The target was the bacterial putative mRNA interferase YoeB.

Target sequence: MGRNRVPAASPRKRQPPEKRTGATRSGQGAPAKPAALVWADQAWEDYLWFSQNKPALHKRINRLIEEIQQTPYTGIGKPEPLKHELAGYWSRRVDDEHRLVYQVKGSQVLIAQCRFHYKKT

Starting minibinder sequence: QPPGFEEVDMAALERFLARVARRPSSRRASDRVPDLVEEFLEENGLDPADLSSDDRIAVFILIRLELARQR

A model of the two together, with the target as the first chain:
């Protein structure tokens, strides 16, 4: 249940410390106001899949998230706004196949997707 | 729309999502998304290798959002 739950299309919240790997938000002297990170359920599961199966891409996703939290619309990964029904979302490149798709709402960054898995590929 | 790209027909995607909305499943959404994406692409004669990045993202995200509504 969480408290900062996003809509069912993009939940999570809870932010109690479930094991969230790699997303260390406060290093030293934490940035002035790091955006809170919220994961859609499927995006979180795919993120864990990367940590178990593609560690280099998992590390890349961590760097992209850190950059988004500091500068949401500029930086590495060629950030681009999405259009039409996805207006308000942005993407950054994880690799040739995968994109990190996110939306900034107020002080939150919603991670909507990070893995584009096709059947039998 | 650029020549030489396959473009996803958003009306077809919306009709597909309406069919998905009427087809509940006990399977986890993360297991269903790739199957549903492939089903939509095949039904519409689309090859994932030919889609623009925007179209790939739209298909995945909109299917995933529809499944999230079912919970």
């Amino acid at each position: 249940m969480g408290r900062n739950r996003v809509p069912a299309a993009s939940p999570r919240k809870r932010q109690p410390p479930e094991k969230r790997t790699g997303a260390t938000r406060s290093g030293q002297g934490a940035p002035a106001k790091p955006a809170a990170l919220v994961w859609a359920d499927q995006a979180w599961e795919d993120y864990l899949w990367f940590s178990q199966n593609k560690p280099a891409l998992h590390k890349r996703i961590n760097r992209l998230i850190e950059e988004i939290q500091q500068t949401p619309y500029t930086g590495i990964g060629k950030p681009e706004p999405l259009k039409h029904e996805l207006a308000g979302y942005w993407s950054r490149r994880v690799d040739d196949e995968h994109r990190l798709v996110y939306q900034v709402k107020g002080s939150q960054v919603l991670i909507a997707q990070c893995r584009f898995h096709y059947k039998k590929t | 729309q650029p020549p030489g790209f396959e473009e996803v027909d958003m009306a077809a995607l919306e009709r597909f999502l309406a069919r998905v909305a009427r087809r509940p499943s006990s399977r986890r959404a993360s297991d269903r998304v790739p199957d549903l994406v492939e089903e939509f692409l095949e039904e519409n004669g689309l090859d994932p290798a030919d889609l623009s990045s925007d179209d790939r993202i739209a298909v995945f995200i909109l299917i995933r959002l529809e499944l999230a509504r079912q919970r």

All the structures and binding outcomes here were predicted by computation, and none was measured.

## Candidate 1

Met10→Lys, in the binder's first helix, lowered predicted affinity relative to the starting sequence. Methionine had only grazed target Glu85, whereas lysine lay against it and formed a salt bridge. Elsewhere, binder Arg56 gained a hydrogen bond to the backbone of target Glu97, and binder Arg64 lost one to target Gln113. The new charge pair may have been too weak to compensate.

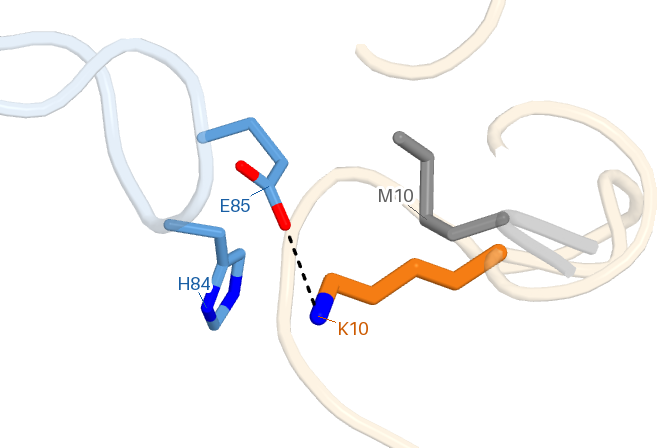
Met10→Lys, with the old side chain in gray, the new one in orange, and target His84 and Glu85 in blue. Dashes in these pictures mark polar contacts in a single prediction; some don't hold up in repeat predictions, and the text doesn't count them.

## Candidate 2

With Glu38→Arg in helix 2 and Phe60→Tyr in helix 3, computed binding went down sharply. No reliable bound arrangement emerged. Phe60 had nestled against target Phe116, His117 and Tyr118, where an added hydroxyl might not fit. Glu38 had skimmed target Lys119, which could repel an arginine. Either replacement could have been responsible.

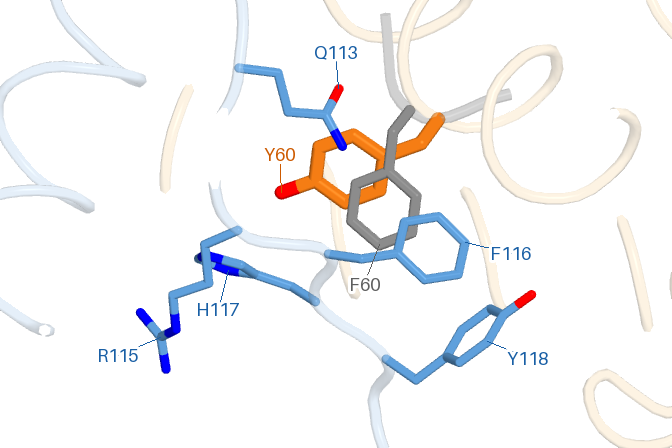
Phe60→Tyr beside target Gln113, Arg115, Phe116, His117 and Tyr118.

## Candidate 3

Asp54→Glu, in helix 3, gave a better predicted binder and became the parent sequence. Aspartate had brushed target Leu82 and Lys83, and glutamate, longer but equally charged, brushed only Lys83. The gain may have been indirect: binder Met10 settled against target Glu85, and the backbone of binder Ile61 formed a hydrogen bond with target Gln113.

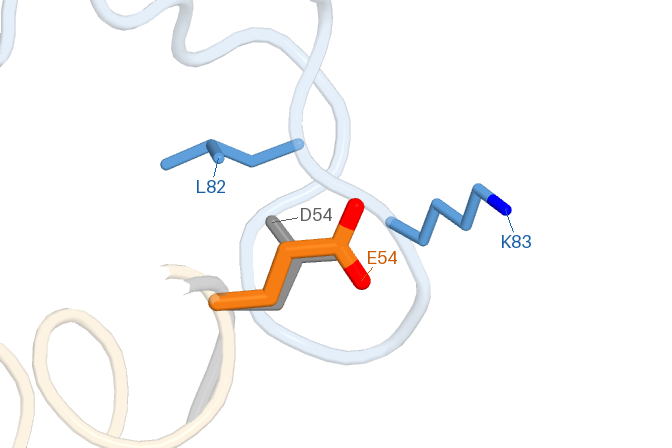
Asp54→Glu near target Leu82 and Lys83.

## Candidate 4

After Arg64→Gln in helix 3, the modelled interface deteriorated. Arginine had lain against target Gln42 and Gln113, with a salt bridge to target Asp46 and hydrogen bonds to the target's Gln113 and Arg115 backbone. The shorter, neutral glutamine kept the Gln42 contact and bonded to the backbone of target Ala112, apparently too little to replace that network.

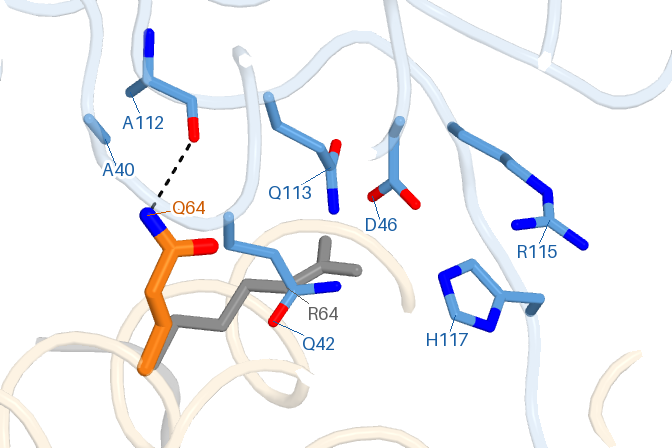
Arg64→Gln among target Gln42, Asp46, Ala112, Gln113 and Arg115.

## Candidate 5

Arg56→Trp and Ile57→Phe, neighbours in helix 3, made a far poorer predicted binder. It could not be placed on YoeB with any certainty. Arg56 had touched target Phe116 and hydrogen-bonded to target Tyr118, while Ile57 had fitted among target Leu82, Arg99, Val101 and Phe116. Together, the bulky rings probably overcrowded this surface.

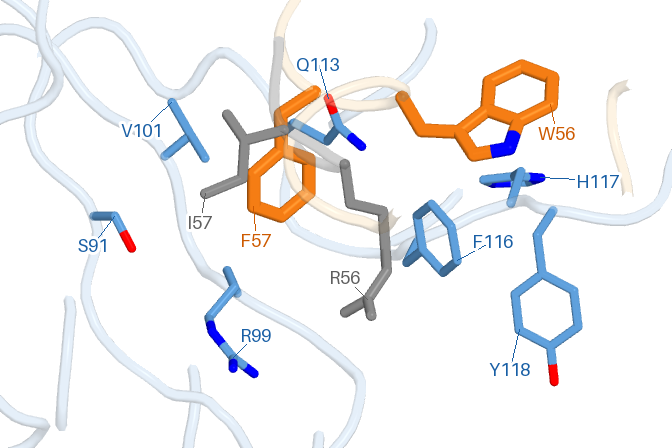
Arg56→Trp and Ile57→Phe with target Arg99, Val101, Phe116 and Tyr118.

## Candidate 6

Ser30→Val in helix 2 came with Ser53→Asp, Arg56→Lys and Arg64→Gln in helix 3, and predicted affinity was higher. All four entered the parent sequence.

The binder shifted, and Val30 traded serine's hydrogen bond to target Glu45 for broader contact with target Asp41, Gln42 and Glu45. Asp53 turned a hydrogen bond with target Arg99 into a salt bridge. Lys56 stayed against target Phe116 but lacked arginine's bond to target Tyr118, and Gln64 retained only target Gln42. Binder Val33, Leu41 and Ile57 also reached target Gln42, Tyr118 and Leu86, respectively. Better packing and charge pairing plausibly outweighed the lost bonds, even though Arg64→Gln had been unfavorable alone, but no single replacement could be credited.

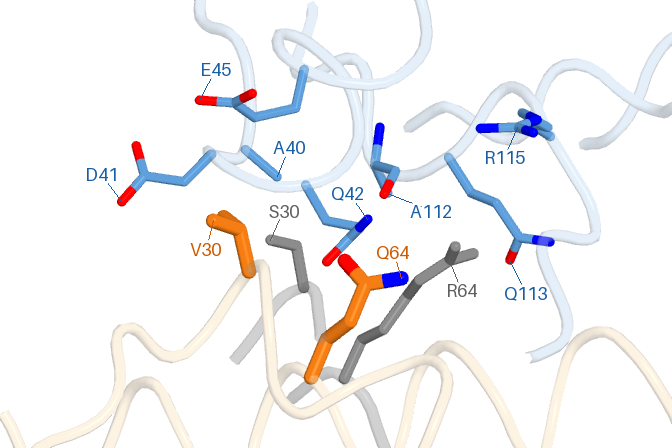
Ser30→Val and Arg64→Gln with target Asp41, Gln42, Glu45 and Gln113.

## Candidate 7

Glu54→Lys reversed a charge in helix 3, and the design was predicted to bind much more weakly. Glutamate had rested on target Leu82, whereas lysine put a positive charge close to target Lys83. Repulsion was the likely cause, consistent with both acidic residues having been tolerated here.

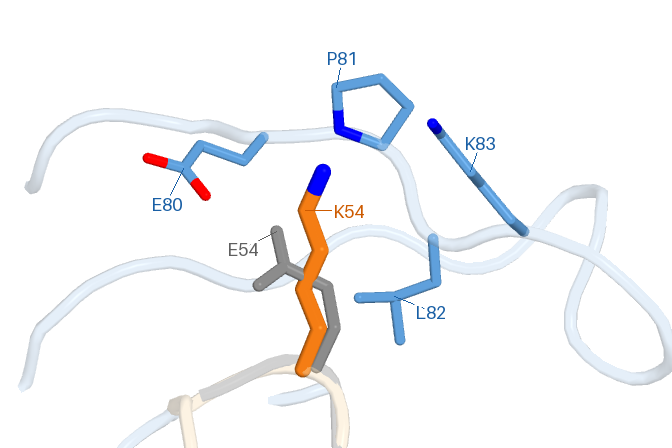
Glu54→Lys near target Glu80, Pro81, Leu82 and Lys83.

## Candidate 8

Ala11→Pro in helix 1 and Ala58→Leu in helix 3 brought computed binding down. Binder position 11 made no lasting contact before or after. Leu58 extended alanine's contact with target Leu86 to target Glu85, but the binder shifted and its Pro34 left target Tyr118. Proline may have strained the helix, or leucine may have needed too much room.

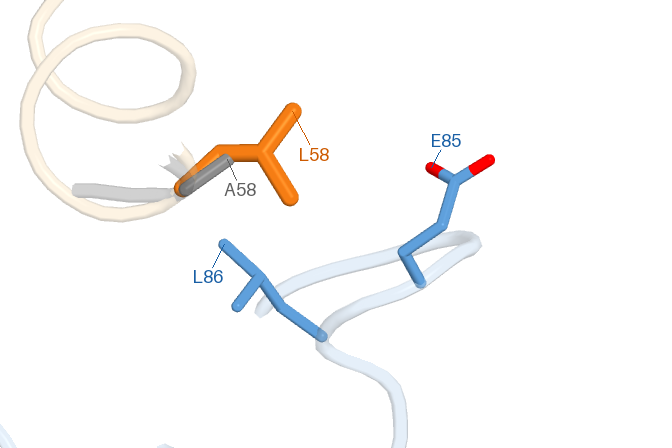
Ala58→Leu by target Glu85 and Leu86, with the old binder overlaid on the new pose.

## Candidate 9

Val33→His in helix 2 joined Ile57→Val, Ala58→Leu and Gln64→Ser in helix 3, and the modelled interface deteriorated badly. His33 still met target Gln42, and Leu58 still met target Leu86. However, Val57 kept target Leu82 and Val101 while losing Leu86 and Phe116, and Ser64 no longer reached target Gln42. The binder also shifted. The shortened side chains may have left gaps, though their effect was not isolated.

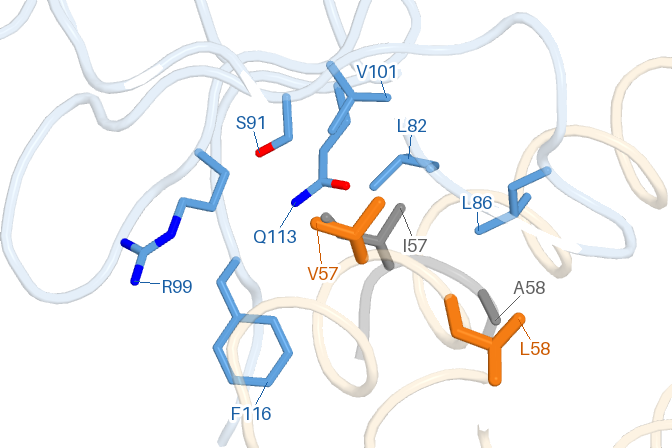
Ile57→Val and Ala58→Leu with target Leu82, Leu86, Val101 and Phe116.

## Candidate 10

The combination of Arg28→Glu, Ala29→Pro, Val30→Met and Asp53→Glu had far lower predicted affinity. In the loop before helix 2, Glu28 lost arginine's salt bridge to target Glu45. Within that helix, Pro29 lost a faint contact with target Gln42, and Met30 kept target Gln42 and Glu45 but not Asp41. Glu53 preserved the bridge to target Arg99, so the trouble more likely lay around the start of helix 2.

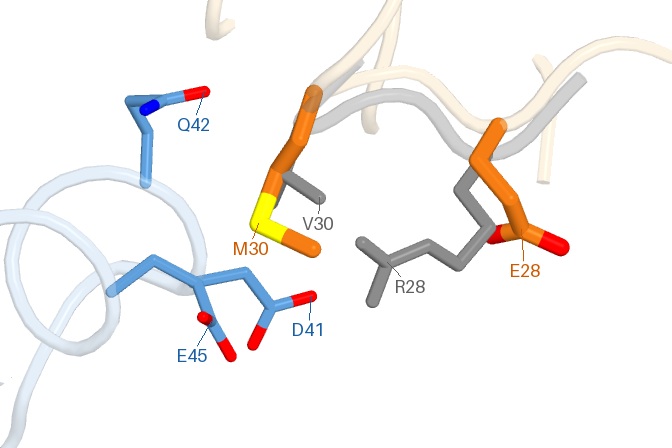
Arg28→Glu and Val30→Met with target Asp41, Gln42 and Glu45.

## Candidate 11

With Leu41→Met in helix 2 and Asp53→Glu, Ala58→Tyr and Leu62→Ile in helix 3, computed binding fell steeply. The binder docked differently, with Met41 off target Tyr118 and Glu53 off target Arg99. Tyr58 met target Leu82 and the Lys83 backbone instead of Leu86, which binder Ile62 now touched. The large tyrosine might have forced the move, but the four effects could not be separated.

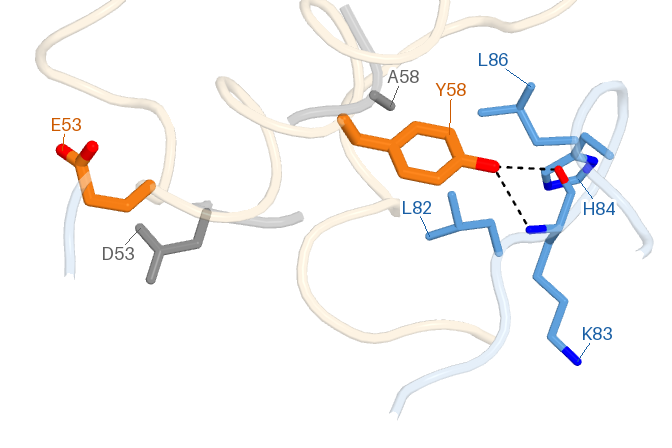
Ala58→Tyr and Asp53→Glu with target Leu82, Lys83, His84 and Leu86, the old binder superimposed on the new pose.

## Candidate 12

Glu14→Arg in helix 1, paired with Ala58→Leu, yielded a poorer predicted binder. Both looked useful locally: Arg14 formed a salt bridge with target Glu85 where glutamate had had no stable partner, and Leu58 touched target Glu85 as well as Leu86. Yet binder Val33, Pro34 and Phe60 lost target Gln42, Tyr118 and Phe116, respectively. Gains at one edge seemed to cost packing elsewhere.

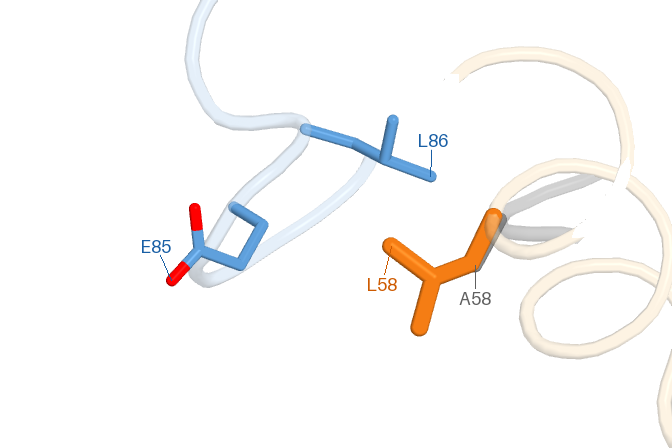
Ala58→Leu beside target Glu85 and Leu86.

## Candidate 13

Leu65→Lys, late in helix 3, left predicted affinity lower. Both side chains only grazed target Tyr89, so the local contacts did not explain the result. Farther away, binder Lys56 gained contact with target Tyr118, while binder Val33 and Pro34 came away from target Gln42 and Tyr118.

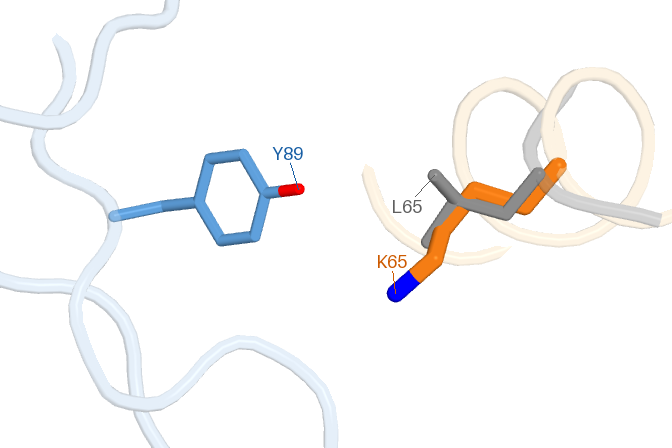
Leu65→Lys near target Tyr89.

## Candidate 14

The design carrying Asp35→Met in helix 2 was predicted to bind far more weakly. Aspartate had made only glancing contact with target Lys119, and methionine made none that lasted. Next door, binder Pro34 lost target His117 and Tyr118. The negative charge may have helped position helix 2 near Lys119, although so light a contact hardly explained so large a drop.

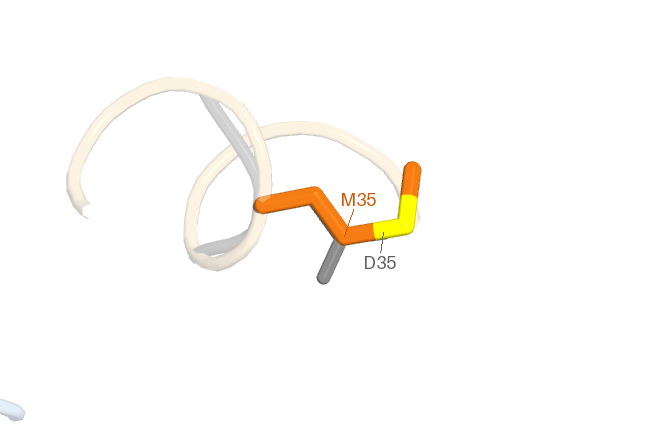
Asp35→Met, with the old binder overlaid on the new pose and no target residue near enough to draw.

## Candidate 15

Pro34→Leu and Asp35→Glu in helix 2, with Lys56→Trp and Ala58→Trp in helix 3, made the modelled interface much worse. Leu34 kept target His117 but exchanged proline's packing against target Tyr118 for a backbone hydrogen bond, and Glu35 lost touch with target Lys119. Trp56 lay on target His117 and Tyr118 instead of Phe116, and Trp58 spread over target Lys83, His84 and Leu86. The binder shifted, perhaps under the added bulk, and its Leu41 and Ile57 left target Tyr118 and Leu82.

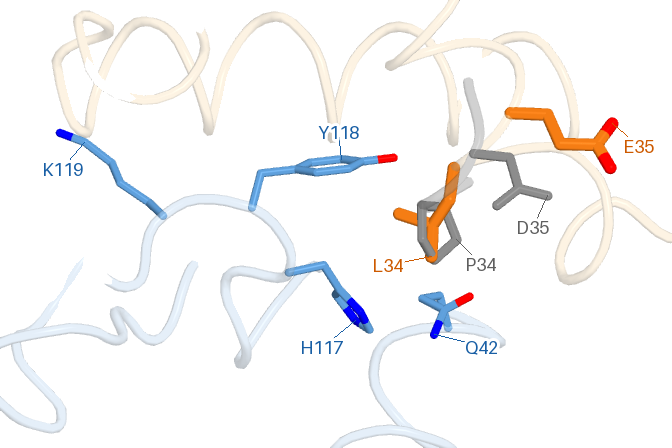
Pro34→Leu and Asp35→Glu with target Gln42, His117, Tyr118 and Lys119.

## Candidate 16

Phe60→Asn, in the middle of helix 3, sent computed binding far down. The ring had spanned target Gln113, Phe116, His117 and Tyr118. In a shifted pose, asparagine hydrogen-bonded to Tyr118 but reached neither Phe116 nor His117. A small polar group apparently could not stand in for a broad hydrophobic surface against these aromatic residues.

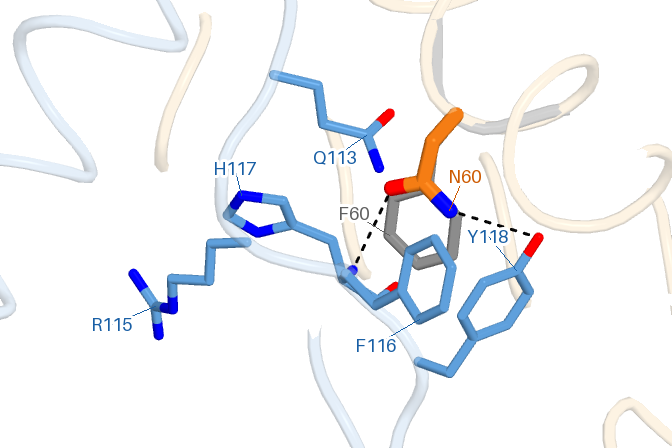
Phe60→Asn with target Gln113, Phe116, His117 and Tyr118, the old binder superimposed on the new pose.

## Candidate 17

When Glu38→Gly in helix 2 accompanied Leu65→Lys, the design was predicted to bind more tightly, and it became the parent sequence. Glu38 had leaned on target Lys119 and hydrogen-bonded to its backbone. Glycine merely skimmed target Tyr118 and Lys119, but binder Pro34 now made a backbone-to-backbone hydrogen bond with Lys119. Binder Val37 and Pro48 also reached target Phe116, although binder Ile57 left it and binder Phe60 left target Tyr118.

Lys65 still only brushed target Tyr89. Since that replacement alone had been unfavorable in the same parent sequence, the gain pointed to Gly38. Removing the side chain probably let the target's tail settle closer to helix 2.

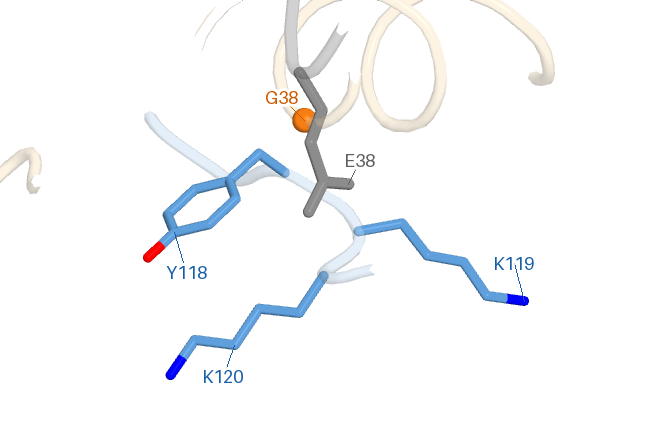
Glu38→Gly beside target Tyr118, Lys119 and Lys120.

## Candidate 18

Ile57→Lys and Ala58→Tyr, both in helix 3, produced a much poorer predicted binder. No dependable docking was found. Ile57 had sat among target Leu82, Leu86, Arg99 and Val101, with Ala58 against Leu86. Lysine would bring a positive charge into a largely hydrophobic site beside an arginine, and tyrosine would add bulk, so either could have disrupted the fit.

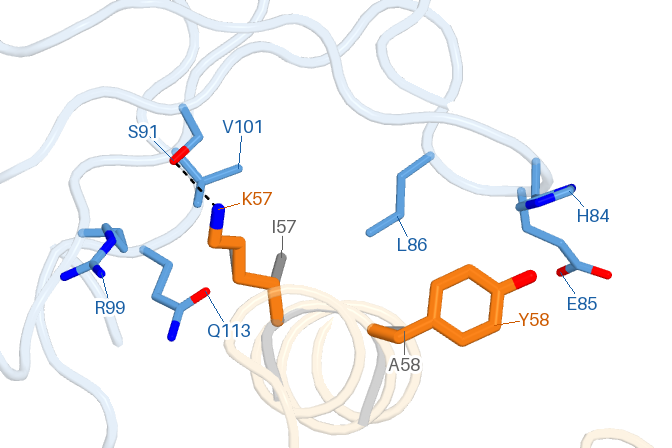
Ile57→Lys and Ala58→Tyr with target Glu85, Leu86, Arg99 and Val101.

## Candidate 19

For Val30→Arg in helix 2, predicted affinity was much lower. Valine had fitted against target Asp41, Gln42 and Glu45, an acidic patch that might seem to suit arginine. Instead, the binder adopted a different pose, with Arg30 against target Glu80. A compact shape seemed to matter more here than a complementary charge.

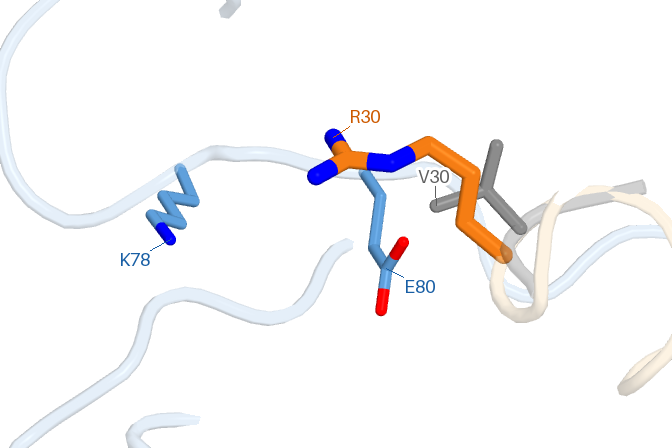
Val30→Arg with target Lys78 and Glu80, the old binder overlaid on the new pose.

## What the predictions favored

Candidate 17 was the best design overall, a far better predicted binder than the start, with a confidently modelled interface. It carried Ser30→Val, Glu38→Gly, Ser53→Asp, Asp54→Glu, Arg56→Lys, Arg64→Gln and Leu65→Lys.

Final sequence: QPPGFEEVDMAALERFLARVARRPSSRRAVDRVPDLVGEFLEENGLDPADLSDEDKIAVFILIQKELARQR

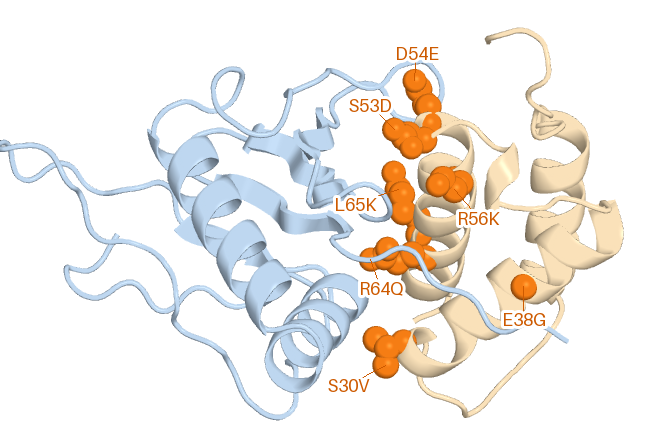
The final complex, with the target in pale blue, the binder in pale orange and side chains that differ from the start as orange spheres.

The predictions favored a closely fitted hydrophobic centre on helix 3. Binder Ile57 sat among target Leu82, Leu86, Arg99 and Val101, and binder Ile61 met target Leu86, Ala112 and Gln113. The aromatic binder Phe60 covered target Gln42, Gln113, Phe116 and His117. Small Ala58 fared best beside target Leu86, although larger residues were only tried alongside other replacements.

On helix 2, the favored design placed compact Val30 and Val33 by target Gln42, and nonpolar Pro34, Val37 and Leu41 along the target's Phe116 to Lys119 stretch, with Gly38 leaving room. At the rim, binder Arg28 paired with target Glu45, binder Asp53 paired with target Arg99, and binder Glu54 lay against target Lys83.

The single replacements most strongly disfavored in the binder were lysine at 54, asparagine at 60, arginine at 30 and methionine at 35. Combinations that altered Ile57 or put large rings at 56 or 58 also fared badly. New salt bridges to target Glu85 came with losses elsewhere and lower predicted affinity, so the predictions favored preserving the central fit over adding contacts at that edge.